User: An aspartate flanked by aromatic side chains marks a site on a nucleotidyltransferase domain-containing protein from Bacteroidota. How does this 63-residue minibinder meet it?

Target: MLTFNHSGLLVPDNKIASTIQELENEFVSKIASIKRREIFEAYVKYNEDFKKVCNLDKLHQWIDGSYVTKKINPGDIDLLTFVDNSIVSQLGSKLDDFVYPKSELLYGVDAYIIEVYPENHPNNFRYRGDVAYWLDRFTKTRRIRGNKLSKGFLEIKS

Starting binder: MTDKEFFSLLNRLYIAFEDKNNEPVIKELVDYMKEKGIDADYLLSLAKKYLEYRKEKGYRFKP

The two are predicted to dock like this:
């Protein structure tokens, strides 16, 4: 069950374990918005195509932005997908369709990829650095009248 | 230490280093880590390596 504060922002200000079903129920079915349904269907298509290109059964994602707020008509959906560094290295530019700016053009999805390195990998610092950067970004809004508000975001493993 | 605390400290080190090596802030963070039994040398090393990686890659994040 998702909890919102008086500003329509997710709480607590951390990643919040969720599902695609909960995302649809809370942010599409419960909010009267044709735009939200269109964005959701594009997100499902994005995930289907991503899985095919990467030969993956499941995706690990963080979902952020106005889409995961009470805003009636957000313009897009913001997300990160965690992908093993070996897959990213193997596929290279074949992943360009799934990252901003092409992902926005093709799917209406504002997306980035975090490369995953295991804890004992010499490049693990890249993964930890990216996580620290995006965790800070996803737990705060953009400045609204000079202030950033604290908020949560969704973690989905689908 | 929780994952959130770990990544918060790491990001705060990034900000301090990017702010002209803000030594008073870095010292405060190191003192905090030592008080809590956190390996400050490890987090400092991670922060420096990540910032160098970001510069080399030319990686730009959205604000």
């Amino acid at each position: 069950m998702l909890t919102f504060n008086h500003s329509g922002l997710l709480v607590p200000d951390n990643k919040i374990a969720s599902t695609i079903q909960e995302l649809e129920n809370e942010f599409v079915s419960k909010i009267a918005s044709i735009k939200r349904r269109e964005i959701f269907e594009a997100y499902v298509k994005y995930n289907e195509d991503f899985k095919k290109v990467c030969n993956l059964d499941k995706l690990h994602q963080w979902i952020d932005g106005s889409y995961v707020t009470k805003k009636i008509n957000p313009g897009d959906i913001d997300l990160l997908t965690f992908v093993d560094n070996s897959i990213v290295s193997q596929l290279g530019s074949k992943l360009d369709d799934f990252v901003y700016p092409k992902s926005e053009l093709l799917y209406g999805v504002d997306a980035y990829i975090i490369e995953v390195y295991p804890e004992n990998h010499p490049n693990n610092f890249r993964y930890r650095g990216d996580v620290a950067y995006w965790l800070d970004r996803f737990t705060k809004t953009r400045r609204i009248r000079g202030n950033k508000l604290s908020k949560g975001f969704l973690e989905i493993k689908s | 230490m929780t994952d959130k605390e770990f990544f918060s400290l790491l990001n705060r080190l990034y900000i301090a280093f990017e702010d002209k090596n803000n030594e008073p802030v870095i010292k405060e963070l190191v003192d905090y880590m030592k008080e809590k039994g956190i390996d400050a040398d490890y987090l400092l090393s991670l922060a420096k390596k990540y910032l160098e990686y970001r510069k080399e890659k030319g990686y730009r994040f959205k604000p």

Model: The binder's first and third helices lie against the target helix carrying that aspartate, D130, while its tail loop reaches target Y133 and W134. All structures and binding outcomes here are computed predictions, not measurements.

User: What happens with F7→L and Y50→F in the binder?

Model: Predicted affinity decreases sharply. In the starting design, F7 lies against target R128, V131, A132 and L135, and Y50 hydrogen-bonds to target D130. The mutant has a smaller side chain at 7 and no hydroxyl at 50, and cannot be placed reliably.

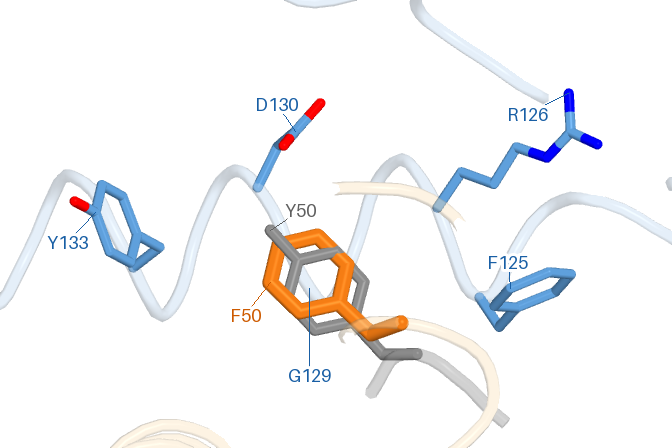
Binder Y50→F, with the old side chain gray, the new one orange, and target residues including G129 and D130 blue. These views use one predicted model apiece and draw its polar contacts as dashes; the description keeps to bonds found in a majority of the models.

User: And K49→V with Y50→H?

Model: This pair is predicted to be strongly deleterious, with no dependable binding mode. In helix 3, the original K49 rests on target F125. The shorter histidine may not reach target D130 as Y50 does, though valine could also contribute.

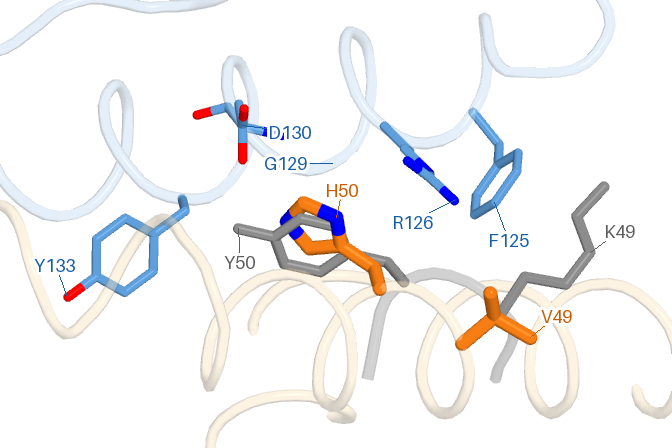
Y50→H and K49→V beside target F125 and D130.

User: What about F7→L, N11→V, K49→A and R60→P?

Model: Together they are predicted to be beneficial, and this mutant becomes the parent sequence. R60 has no stable partner, whereas P60 nestles against target Y112, W134 and R137, its backbone hydrogen-bonding to Y133. L7, V11 and A49 keep contact with target R128, A132 and F125, respectively. The binder shifts, and its bonds to target D13 and D136 disappear. Proline may steady the loop against the aromatic patch, but its effect is not isolated.

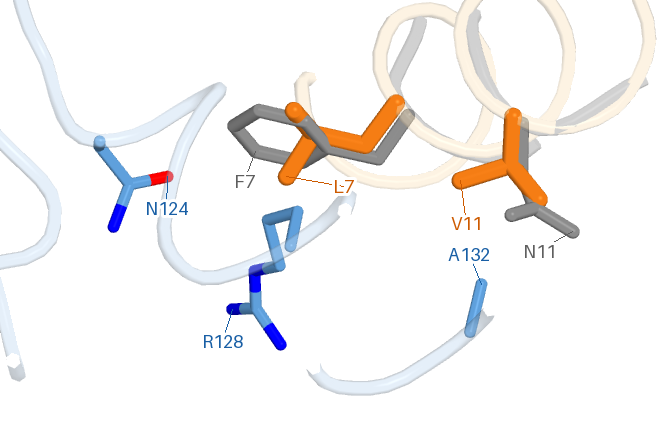
F7→L and N11→V near target R128 and A132, with the old binder laid onto the new pose.

User: How do Y14→N, N22→T, Y50→F and Y53→D fare on that parent?

Model: Predicted affinity falls steeply, and the binder's position becomes uncertain. In the parent, Y14 touches target G129, Y50 bonds to target D130, and Y53 leans on target R126; N22 has no lasting contact. Losing the tyrosines probably matters most.

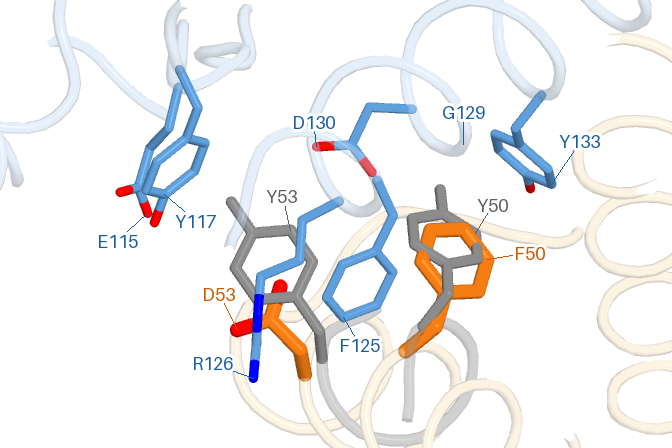
Y50→F and Y53→D near target R126 and D130.

User: What do L7→K and K57→N do?

Model: They are predicted to be highly deleterious, leaving no trustworthy pose. Lysine at 7 puts positive charge where leucine meets target R128, which may cause repulsion. Asparagine cannot reproduce K57's salt bridge to target E115 and may miss the target's I113 backbone.

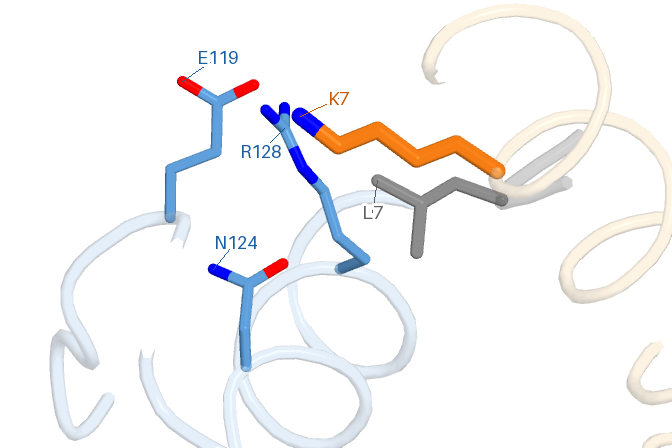
L7→K near target E119, N124 and R128, overlaid on the earlier pose.

User: Suppose the replacements are Y14→R, L46→F, Y53→L and Y59→L.

Model: A large decrease in predicted affinity follows, without a clear docking. In the parent sequence, the first three positions contact target G129, F125 and R126, respectively. Loop residue Y59 sits among target Y112, Y133 and W134 and hydrogen-bonds to D130, which leucine's side chain cannot do.

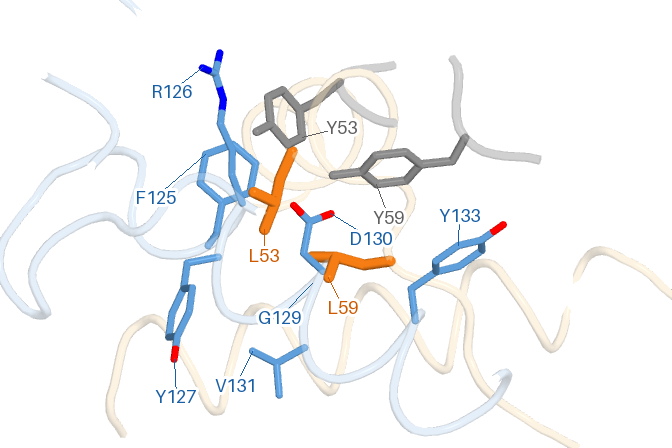
Y59→L and Y53→L near target R126, D130 and Y133, overlaid on the earlier pose.

User: And G58→F with K62→D?

Model: Predicted affinity drops greatly. G58 only grazes target Y112, and K62 target R137. Neither new loop residue holds a contact, and the binder shifts, drawing L10 and Y50 off target F125. Such faint original contacts explain little; perhaps the loop needs glycine's flexibility.

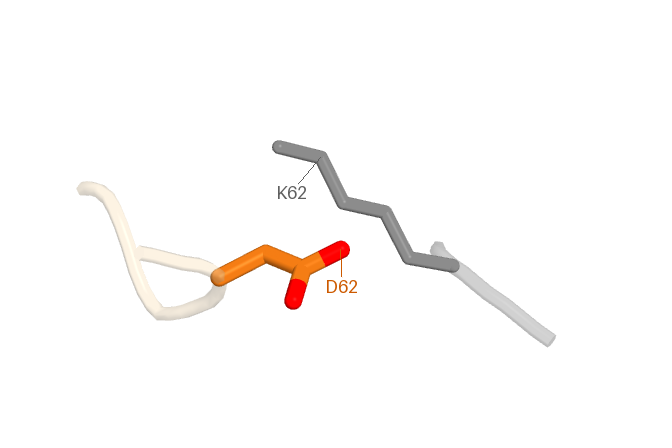
K62→D, with the old binder laid onto the new pose and no target residue near enough to draw.

User: What of Y14→Q, L46→P, K57→T and P60→Q?

Model: The set is predicted to be severely deleterious, and no reliable complex emerges. The parent's residues engage target G129, F125, E115 and the patch around W134, respectively. Proline at 46 may also disrupt helix 3.

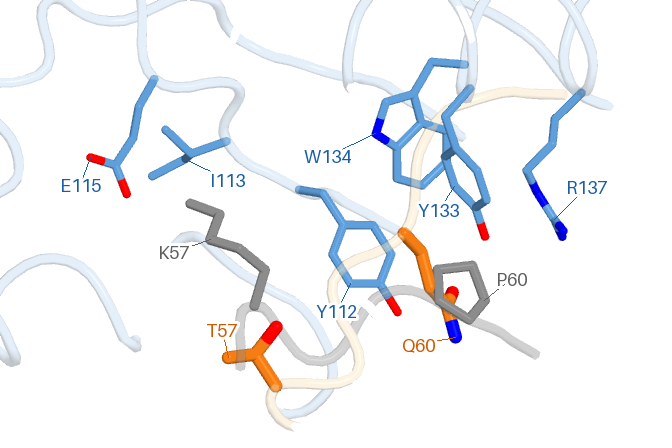
P60→Q and K57→T near target E115 and W134, overlaid on the earlier pose.

User: How about Y50→T and Y53→R?

Model: Predicted affinity decreases greatly, with the pose unresolved. Threonine is probably too short to span target F125 to D130 as Y50 does, and arginine brings like charge to where Y53 meets target R126.

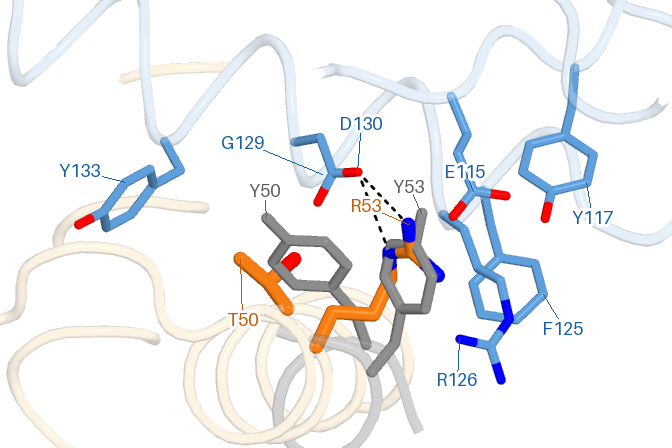
Y50→T and Y53→R beside target F125, R126 and D130.

User: What comes of L10→I with Y59→A?

Model: This mutant is predicted to be deleterious. L10 contacts target F125, whereas I10 merely brushes target A132 in a shifted pose. A59 still meets target Y112 but loses Y133, W134 and the D130 hydrogen bond, plausibly leaving that patch underfilled.

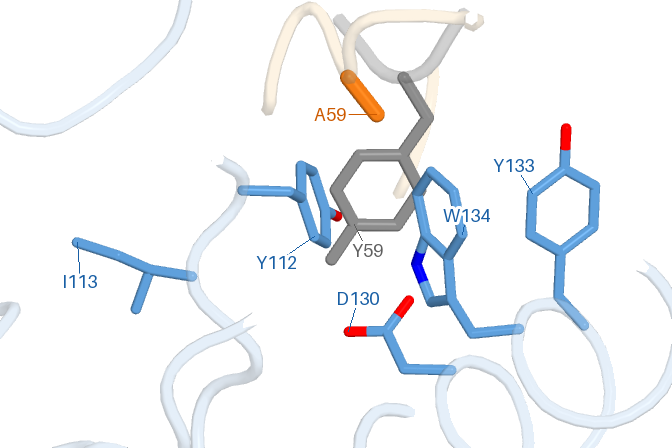
Y59→A among target Y112, D130, Y133 and W134.

User: And A49→K with Y50→E?

Model: The predicted loss of affinity is large, and the binder finds no convincing placement. Lysine at 49 already lies against target F125 in the starting design, so suspicion falls on glutamate, which removes the ring and puts negative charge near target D130.

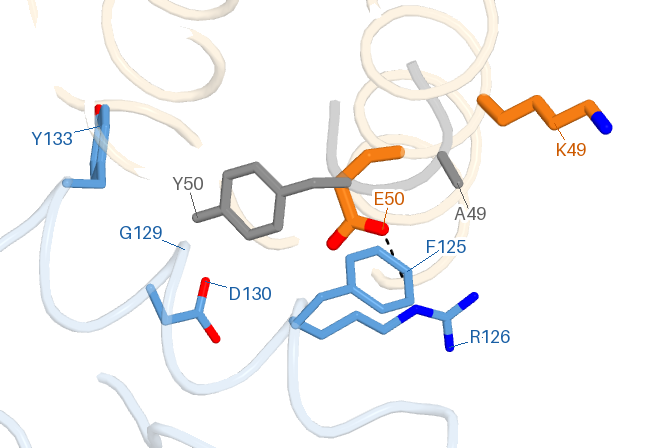
Y50→E and A49→K beside target F125 and D130.

User: What about L10→F and I15→R?

Model: Predicted affinity increases greatly, making this mutant the parent sequence. In helix 1, F10 keeps leucine's contact with target F125 and adds G129, whose lack of a side chain may leave room for a ring. I15 has no persistent contact, while R15 skims target A132 and D136. Binder D3 also gains a salt bridge to target R128. Either replacement could drive the gain.

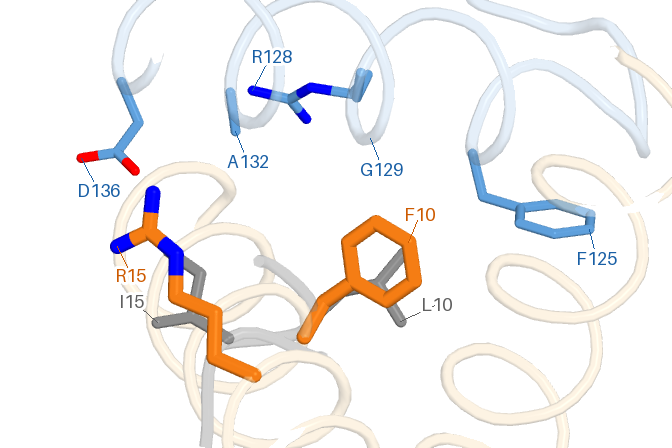
L10→F and I15→R near target F125, G129, A132 and D136.

User: How does that parent respond to F6→W and Y50→F?

Model: The pair is predicted to be strongly deleterious. W6 contacts target R128 more fully than F6 does. F50 still covers target G129 and D130 but makes no hydrogen bonds to them, and binder F10 leaves target F125. This suggests that a ring alone is insufficient at 50, though W6 may share the blame.

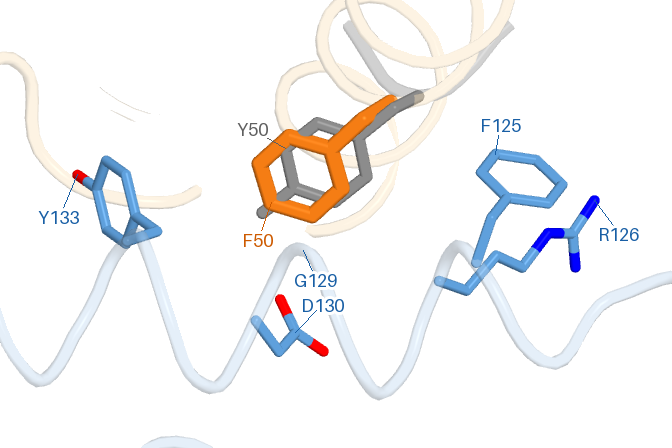
Y50→F beside target G129, D130 and Y133.

User: What follows from L7→Y, Y50→T, R54→T and Y59→L?

Model: Predicted affinity decreases steeply, and the binder has no well-defined position. In the parent sequence, L7 rests on target R128 and R54 on target Y133, while Y50 and Y59 both hydrogen-bond to target D130. Removing both of that aspartate's partners is a likely cause, though the other replacements may contribute.

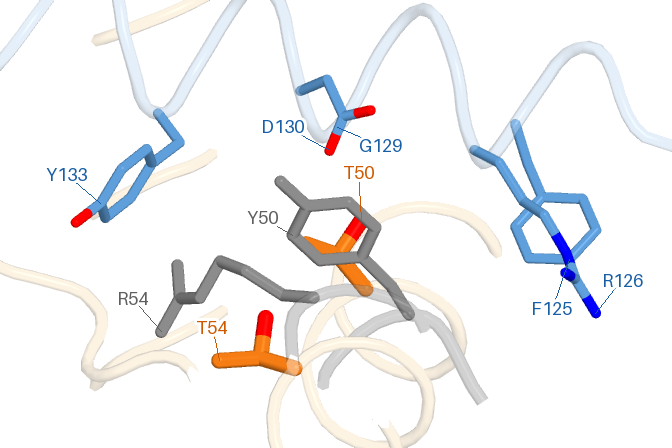
Y50→T and R54→T beside target D130 and Y133.

User: And Y14→N with Y50→F?

Model: Predicted affinity falls sharply. Y14 hydrogen-bonds to the target backbone at G129 and Y133, whereas N14 scarcely reaches the latter. F50 stays in place without tyrosine's hydrogen bonds. Both lost hydroxyls may count.

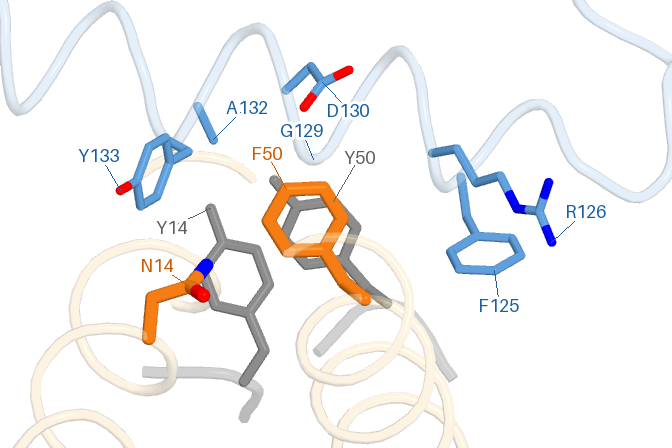
Y50→F and Y14→N near target G129, D130 and Y133.

User: How do R54→I and K62→Q fare?

Model: They are predicted to be deleterious. I54 keeps arginine's contact with target Y133, and Q62 settles against the same ring, whereas K62 only grazes target R137. These contacts do not explain the decline. It may instead reflect changes in binder helix 1, where V11 leaves target A132 and Y14 loses its bond to the target's G129 backbone.

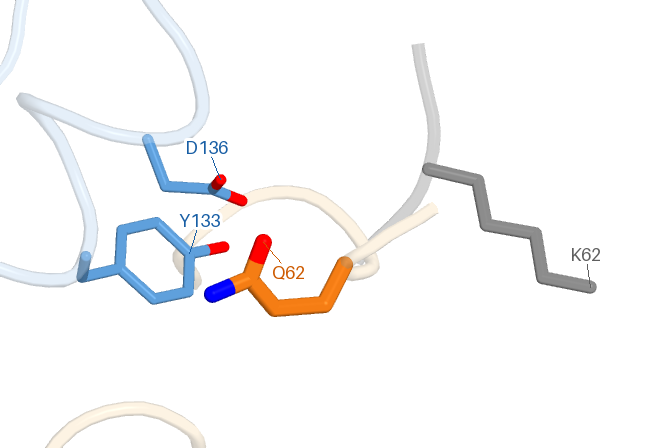
K62→Q near target Y133 and D136, with the old binder laid onto the new pose.

User: Which design is best overall, and what does this target want from a binder?

Model: The best carries F7→L, L10→F, N11→V, I15→R, K49→A and R60→P, and its predicted affinity is far above that of the starting design.

Final binder: MTDKEFLSLFVRLYRAFEDKNNEPVIKELVDYMKEKGIDADYLLSLAKAYLEYRKEKGYPFKP

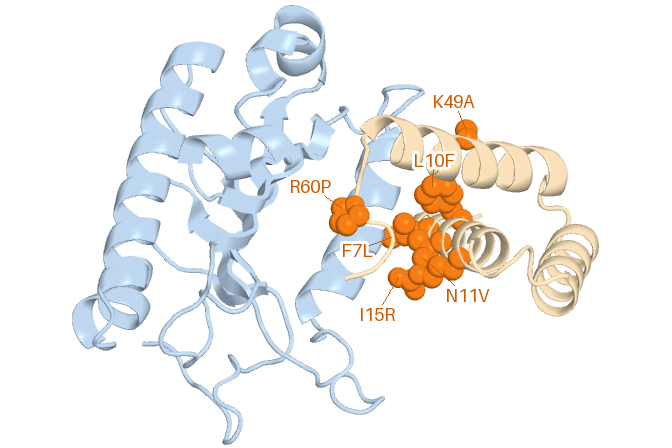
The final complex, with the target pale blue, the binder pale orange, and side chains that differ from the start as orange spheres.

The predictions favor tyrosines at binder positions 50 and 59, each laying a ring on the target and hydrogen-bonding to its D130. Every mutant that replaces either is predicted to be deleterious, although each also carries other replacements. Around target F125, G129 and A132, the favored binder side chains are nonpolar: F10, V11, L46 and A49. Binder Y14 bonds to the target backbone, Y53 covers target R126, and P60 fits against target Y112 and W134. Complementary charges complete the interface, with binder D3 meeting target R128 and binder K57 meeting target E115.

With the same caution about combined replacements, the predictions argue against removing the hydroxyl at 50, shrinking the side chain at 59, or putting proline into helix 3. They also disfavor like charges: positive side chains at 7 or 53 beside the target's arginines, or a negative one at 50 beside its D130.